Biochemist: The target is a bacterial thioredoxin-dependent peroxiredoxin. Its site mixes exposed backbone, charged side chains, prolines and aromatic rings, so a binder must cover greasy surfaces while compensating polar groups for the water they lose. How does a helical minibinder manage both?

The target sequence is: MPLKPGDPAPDFSLPDGNGNPVNLKDFRGKWVVLYFYPRDNTPGCTTEACGFRDAYADYEASDVVVLGVSTDDAKSHTKFTTKYNLPFPLLTDADGAVSTAYESYGLKKFMGKEYMGISRNTFLIDPDGKIAKVYLKVKPDNHAAQILEDLAALRA

The starting binder is: NSEEERRRRRRRLKEMKNILLDAIDDLEEYMRKMGGDDSEEMRRLKAILKILMAMLEEVEEMLAALSQ

Computed backbone of the complex, before any changes:
Amino acid sequence: MPLKPGDPAPDFSLPDGNGNPVNLKDFRGKWVVLYFYPRDNTPGCTTEACGFRDAYADYEASDVVVLGVSTDDAKSHTKFTTKYNLPFPLLTDADGAVSTAYESYGLKKFMGKEYMGISRNTFLIDPDGKIAKVYLKVKPDNHAAQILEDLAALRA
Amino acid sequence: NSEEERRRRRRRLKEMKNILLDAIDDLEEYMRKMGGDDSEEMRRLKAILKILMAMLEEVEEMLAALSQ
Repeated sequence: MPLKPGDPAPDFSLPDGNGNPVNLKDFRGKWVVLYFYPRDNTPGCTTEACGFRDAYADYEASDVVVLGVSTDDAKSHTKFTTKYNLPFPLLTDADGAVSTAYESYGLKKFMGKEYMGISRNTFLIDPDGKIAKVYLKVKPDNHAAQILEDLAALRA
Repeated sequence: NSEEERRRRRRRLKEMKNILLDAIDDLEEYMRKMGGDDSEEMRRLKAILKILMAMLEEVEEMLAALSQ
């Protein structure tokens, strides 16, 4: 069954750019924006990440955690974070297992060629660790702002 | 009216921008999976990428012009 609002968010422990484990369970009591993106430094992924950066003061003021996940390694994440001044962690899902559990890793097709990769999906997780909203096939522009609007509506 | 027409054009351009961003991301991801060789296919993909990037730049310029 696809993940839906009310479902427990699949648990994980993934390394950040410094190799330190980041555990989903440590964020109980806070809202979590968990976003999956295909690859560091591409224009769409950069637009999306910078959108979260530009909105970060609002996320921080609302006590919301932002976590990005891709299969890129910690070195790539550190370069991406530094280049664009990203104030939130980018986590490495090297084997795609967590992305798979979030139904965000699978067969992709480009110009008739097939390859495995991450789909651009976002999961809003409530303070009890349950899925509150699912965003599939996310368009990079304006995504961070849209989540803030949705979050405001959910908390009202 | 011309204000409604500007909003419709802005919306269409933003949709095009997102389509281009997705296409460029998919192309670059595919090129990475191919291993980055300097093959004839890789050269062709780089040429397509250049075209997509130019289209993205033009769409972004059009959006900026609508904002003044």

Structural biologist: We can follow it mutation by mutation. Every structure and outcome here is computed rather than measured, so treat each as a plausible guess.

Biochemist: Binder Glu29, on helix 1, forms a salt bridge with target Lys108 and both touches and hydrogen-bonds to target Tyr115. Is E29M an upgrade?

Structural biologist: No, a predicted downgrade. No reliable pose emerges, but methionine can make neither polar interaction well, which may explain the loss.

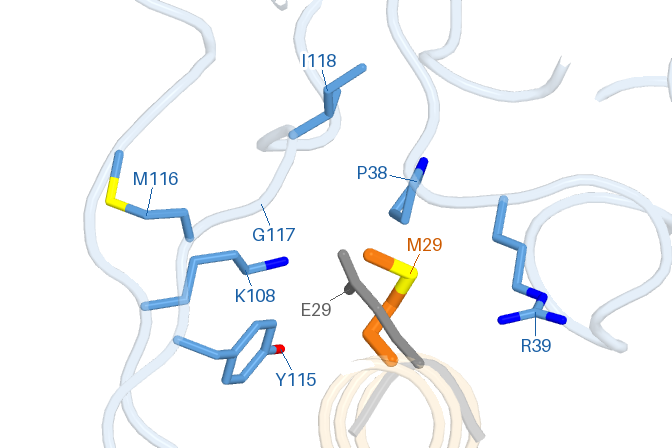
E29M near target Arg39, Lys108 and Tyr115, with the old side chain gray, the new one orange and target residues blue. In every panel, a dashed line is a polar contact in that particular model; only those that persist from model to model count as bonds in the text.

Biochemist: Binder Glu28 rests against target Thr42. Does E28D strengthen or weaken the complex?

Structural biologist: Neither, in the prediction. Aspartate keeps that contact and adds a salt bridge to target Arg39, which perhaps only repays the cost of shedding water.

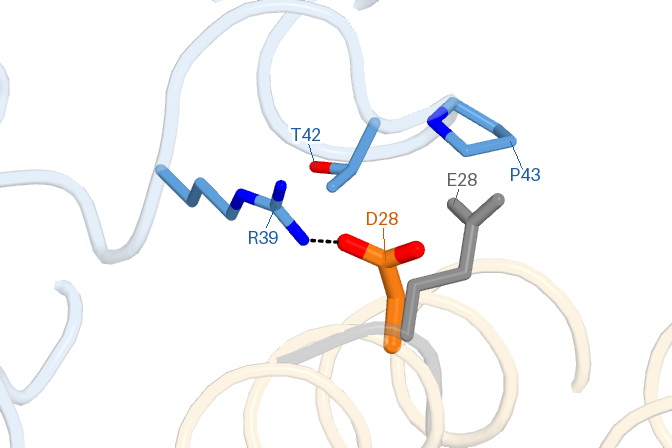
E28D beside target Arg39, Thr42 and Pro43.

Biochemist: Binder Asp25 hydrogen-bonds to the target's Thr42 and the backbone of its Gly44 and Cys45, and pairs with its Arg120. Does binding rise after D25N?

Structural biologist: No, predicted binding falls sharply, and the pose becomes uncertain. Asparagine is similar in size but neutral, and swaps an acceptor oxygen for a donor group. That probably suits this cluster of hydrogen-bond donors poorly.

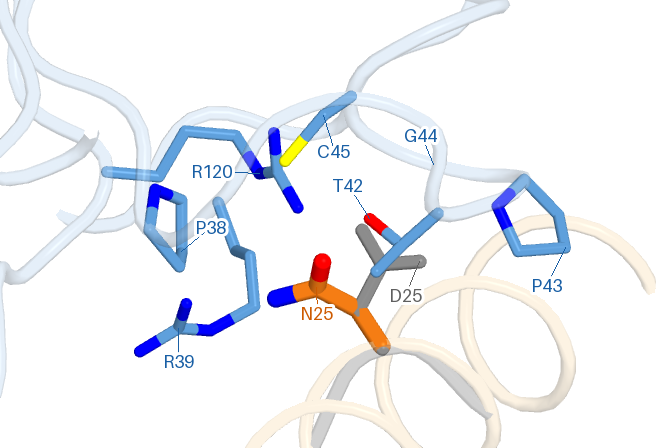
D25N laid onto the earlier pose, with target Thr42, Gly44, Cys45 and Arg120.

Biochemist: Is D25A, which removes that same carboxylate altogether, an upgrade?

Structural biologist: No, a large predicted downgrade, without a dependable pose. A methyl group presumably leaves the target's donors and Arg120 without a partner.

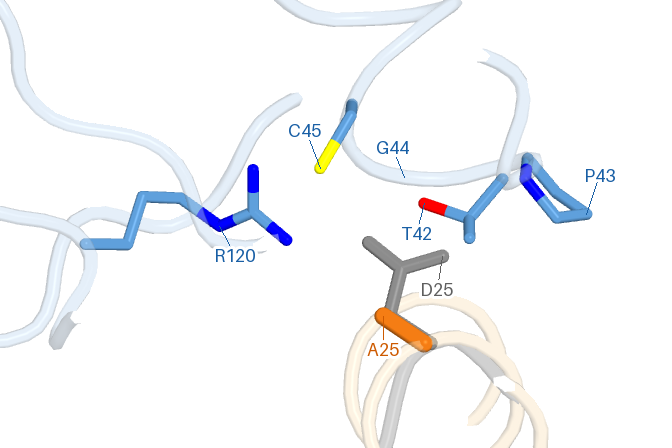
D25A laid onto the earlier pose, with target Thr42, Gly44, Cys45 and Arg120.

Biochemist: On binder helix 2, Leu45 only grazes target Met111. Does L45N strengthen or weaken the complex?

Structural biologist: It is expected to do neither. Asparagine grazes the same residue, and so light a contact probably contributes little.

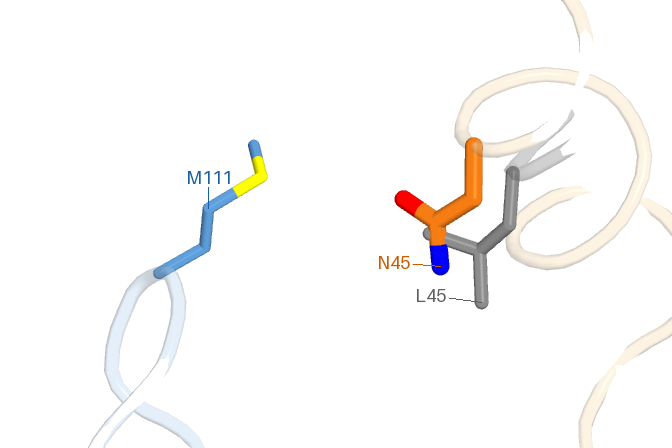
L45N next to target Met111.

Biochemist: Binder Ile24 sits against target Pro43. Tell me whether binding rises after I24Y.

Structural biologist: No, computed binding falls. The pose is too uncertain to show new contacts, though tyrosine may be too bulky here.

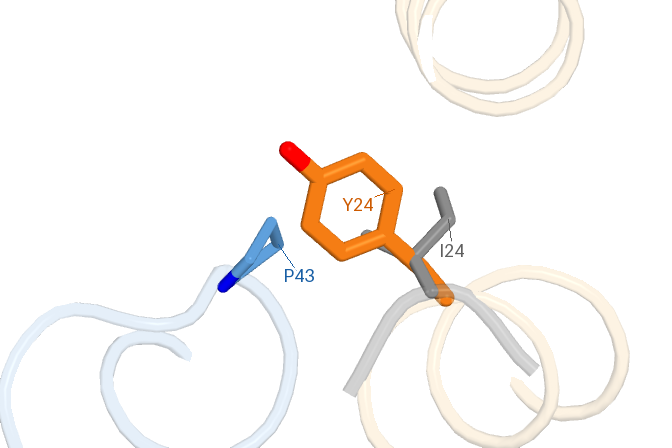
I24Y next to target Pro43.

Biochemist: Binder Lys14, on helix 1, just brushes target Asp141. Is K14R an upgrade?

Structural biologist: Yes, a predicted upgrade, and it enters the working design. Arginine forms a salt bridge with that aspartate, probably because its longer reach and broad charged tip span the gap more easily.

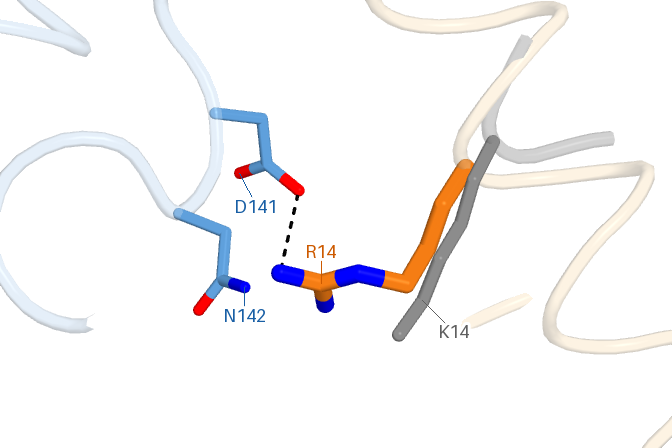
K14R near target Asp141 and Asn142.

Biochemist: Binder Lys33 lies on target Tyr115 and hydrogen-bonds to the backbone of target Met116. Does K33H strengthen or weaken the complex?

Structural biologist: Neither, as modelled, so lysine stays. Histidine keeps the tyrosine contact without the hydrogen bond, suggesting that bond is worth little.

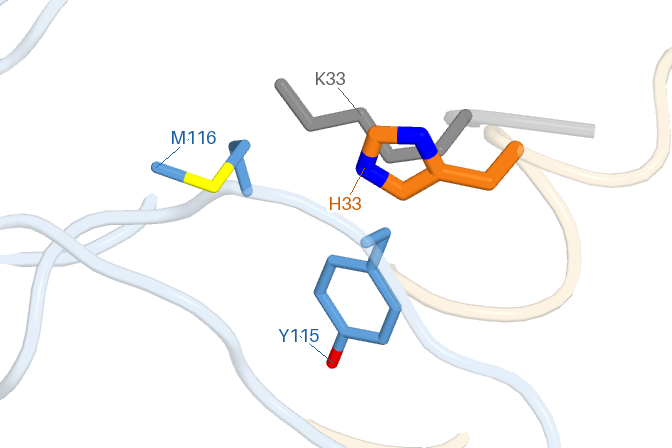
K33H beside target Tyr115 and Met116.

Biochemist: Binder Arg14 now pairs with target Asp141, while binder Leu56, on helix 2, skims target Pro43. Does binding rise with R14L and L56Q together?

Structural biologist: No, it is predicted to fall steeply, with no trustworthy pose. Losing the salt bridge could hurt, as could a polar glutamine disturbing helix packing. This trial cannot separate the two.

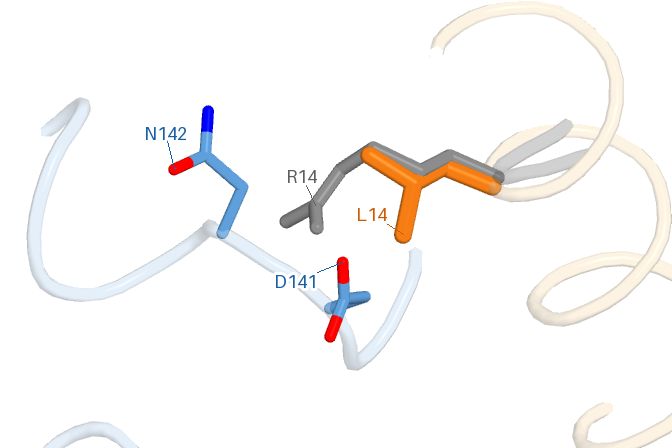
R14L near target Asp141 and Asn142.

Biochemist: Asp37, in a binder loop, has no lasting contact with the target. Is D37K an upgrade?

Structural biologist: No, more of a sidegrade in the prediction. Lysine finds no steady partner either, so the charge reversal is probably too remote to matter.

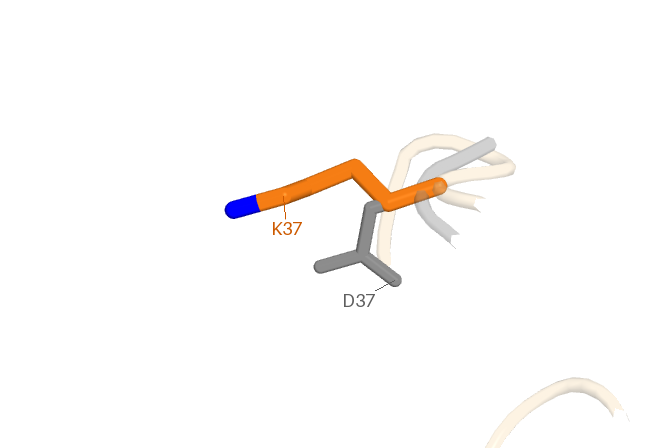
D37K, with no target residue close enough to draw.

Biochemist: Binder Arg32 lies against target Arg39, putting positive charges close together. Does R32K strengthen or weaken the complex?

Structural biologist: Neither, by the prediction. Lysine gains a salt bridge to target Asp72 but still lies against that arginine, and the lingering repulsion may limit any benefit.

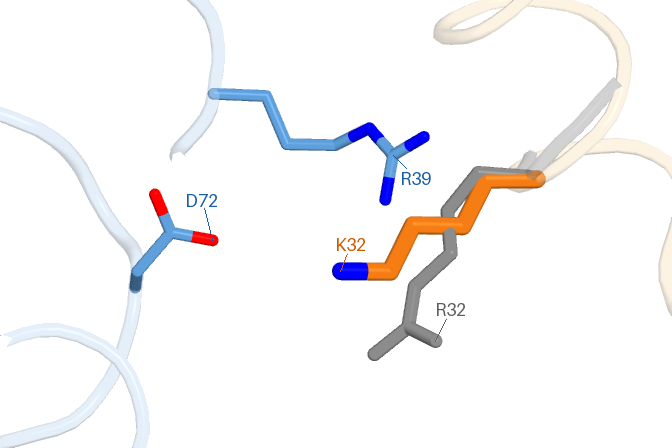
R32K with target Arg39 and Asp72.

Biochemist: In the working design, Asp26 leans on target Phe110. Does binding rise after D26M?

Structural biologist: No, modelled binding stays flat. Methionine touches the same ring, and the contacts don't explain why a greasier side chain gains nothing.

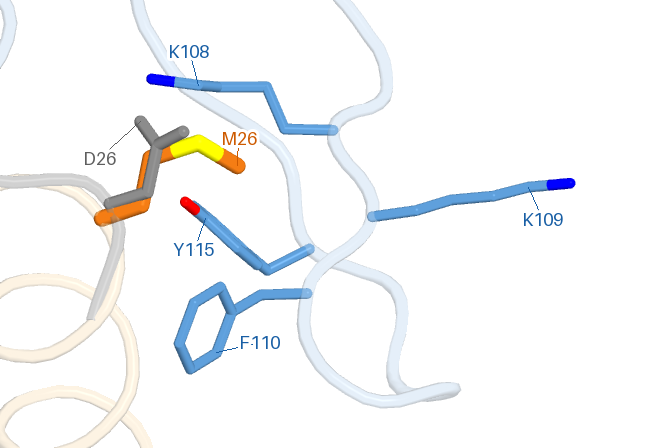
D26M among target Lys108, Phe110 and Tyr115.

Biochemist: Binder Tyr30 contacts the target's Phe110, Lys113 and Tyr115, and binder Arg14 has its bridge to target Asp141. Is R14S with Y30E an upgrade?

Structural biologist: No, a computed downgrade. Serine hydrogen-bonds to target Asp141, and glutamate touches only target Lys113. Binder Glu29 also trades its bonds to target Lys108 and Tyr115 for a bridge to target Arg39. Either the lost aromatic packing or the lost charge at position 14 could be responsible.

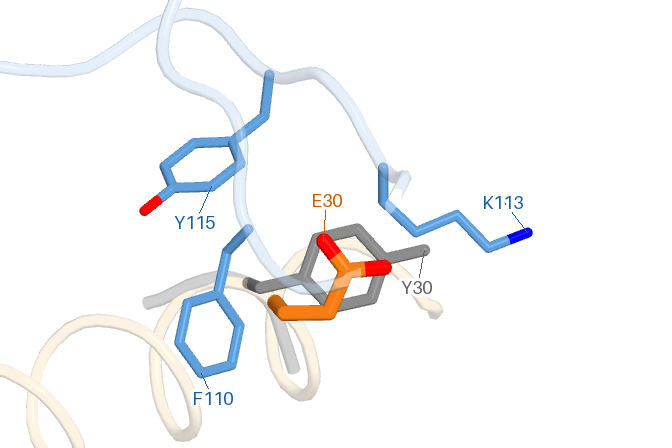
Y30E with target Phe110, Lys113 and Tyr115.

Biochemist: Binder Ile24 meets target Pro43, and Ile48, on binder helix 2, meets target Met111. Do I24W and I48F together strengthen or weaken the complex?

Structural biologist: They are predicted to weaken it. Both contacts persist and phenylalanine also reaches target Phe110, but binder Met53 loses touch with target Pro43. Crowding is plausible, though neither mutation can be blamed alone.

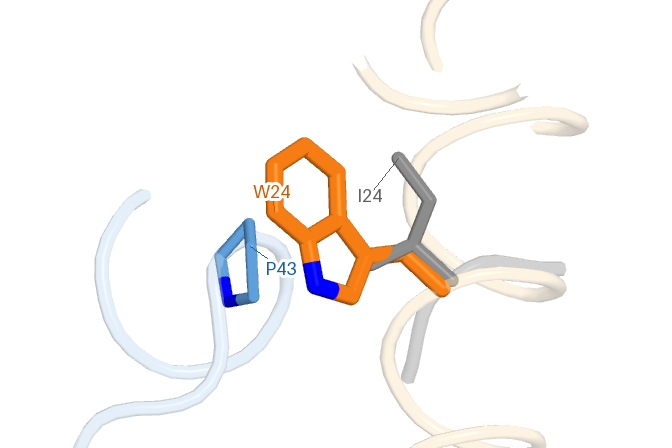
I24W next to target Pro43.

Biochemist: Binder Leu21 nestles among the target's Pro43, Gly44, Thr47 and Pro140. Tell me whether binding rises after L21I.

Structural biologist: No, predicted binding drops a long way, and no convincing pose remains. Isoleucine has the same volume but branches nearer the backbone, so this hollow probably selects for shape as well as greasiness.

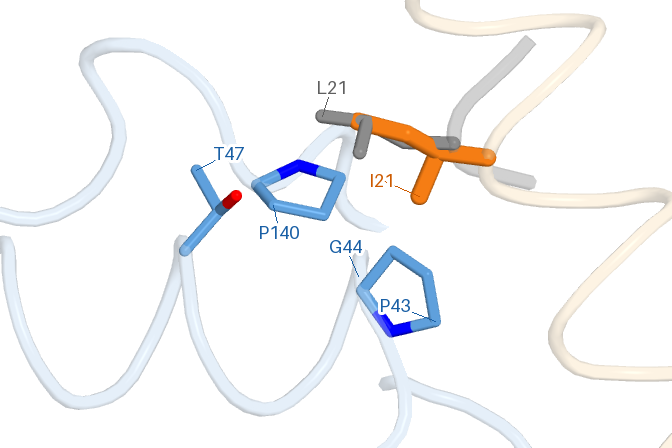
L21I among target Pro43, Gly44, Thr47 and Pro140.

Biochemist: Back at binder Asp25, with its bonds to target Thr42, Gly44, Cys45 and Arg120, is D25S an upgrade?

Structural biologist: No, a severe predicted downgrade, with the pose unresolved. A short, neutral hydroxyl apparently cannot serve all those partners. Asparagine, alanine and serine together point to a need for the carboxylate.

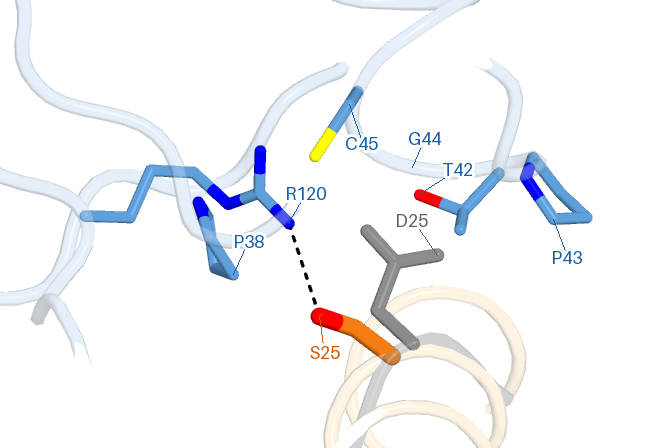
D25S laid onto the earlier pose, with target Thr42, Gly44, Cys45 and Arg120.

Biochemist: Binder Asp22, on helix 1, makes a salt bridge with target Lys139. Does D22I strengthen or weaken the complex?

Structural biologist: It greatly strengthens the modelled complex, and joins K14R in the working design. Isoleucine settles against target Pro140. Covering that nonpolar ring is probably worth more than an ion pair that competes with water, and isoleucine may also suit the helix better.

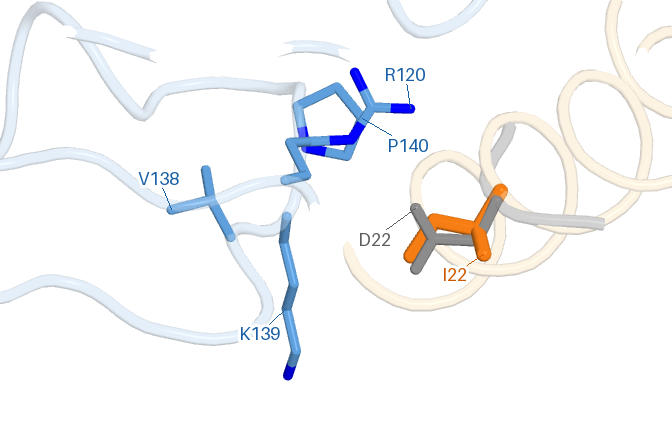
D22I near target Arg120, Lys139 and Pro140.

Biochemist: Binder Glu28 now only brushes target Thr42 and Pro43, while binder Lys33 still contacts target Tyr115 and the Met116 backbone. Does binding rise after E28Q with K33H?

Structural biologist: Yes, predicted binding rises, and both are carried forward. Glutamine touches just as lightly, and histidine keeps only the tyrosine contact. Binder Glu29 gives up its bonds to target Lys108 and Tyr115 and pairs with target Arg39, perhaps because the neighbouring negative charge is gone. K33H alone made little difference in an earlier design, but E28Q is never tested alone, so the credit stays with the pair.

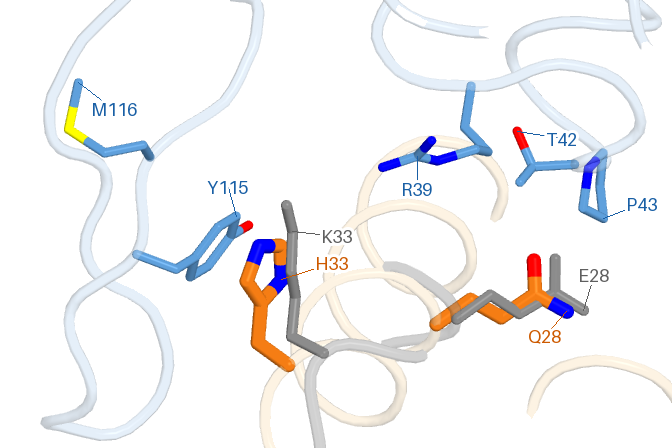
E28Q and K33H with target Arg39, Thr42, Pro43, Tyr115 and Met116.

Biochemist: Binder Leu27 presses on target Phe110. Is L27I an upgrade?

Structural biologist: No, a predicted sidegrade, so leucine stays. Isoleucine meets the same ring, which seems to tolerate either branching pattern.

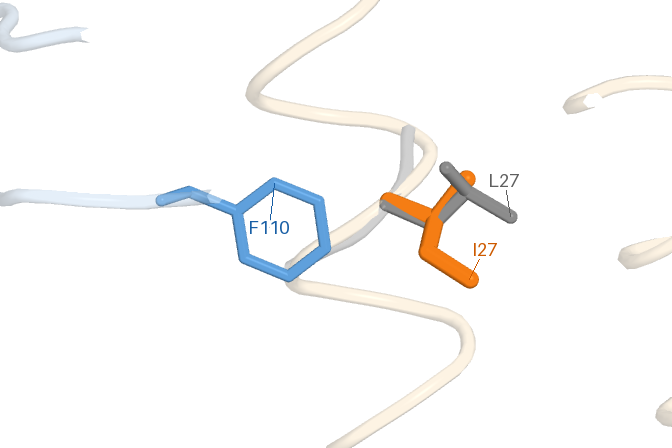
L27I next to target Phe110.

Biochemist: Which design comes out best overall?

Structural biologist: The one carrying K14R, D22I, E28Q and K33H. It is predicted to bind far better than the start, with a confidently modelled interface.

Its sequence is: NSEEERRRRRRRLREMKNILLIAIDDLQEYMRHMGGDDSEEMRRLKAILKILMAMLEEVEEMLAALSQ

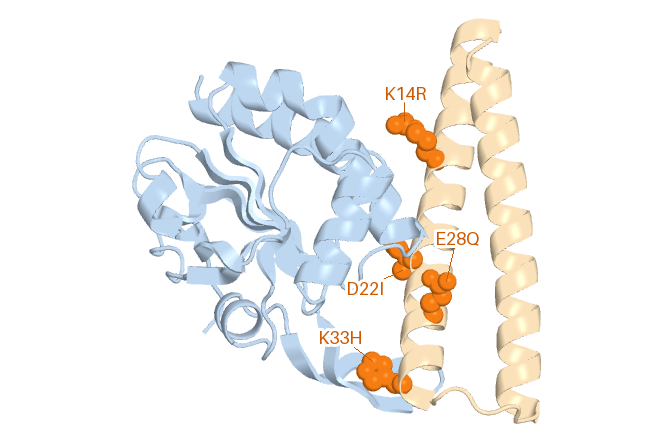
The final complex, with the target pale blue, the binder pale orange and the side chains changed by K14R, D22I, E28Q and K33H as orange spheres.

Biochemist: So what does this target want from a binder?

Structural biologist: The predictions favor a helix anchored by Asp25 and Leu21. The aspartate offers a carboxylate to the target's Thr42, Arg120 and the backbone of Gly44 and Cys45, while the leucine fits between target Pro43 and Pro140. They also favor nonpolar isoleucine at binder position 22, against target Pro140, and arginine at 14, near target Asp141, although binder Lys17 and Asn18 are what hold that aspartate in the final model.

Farther along the binder, they favor keeping Glu29 within reach of a positive partner and, less certainly, Tyr30 against target Phe110. Gln28 and His33 are favored as a pair, while binder positions 26, 27, 32, 37 and 45 tolerate the substitutions tried.

They argue against neutral residues at binder position 25, branching near the backbone at 21, methionine at 29 and probably large aromatics at 24. Nor do they reward every added salt bridge: a charge seems most valuable where several target groups converge on it.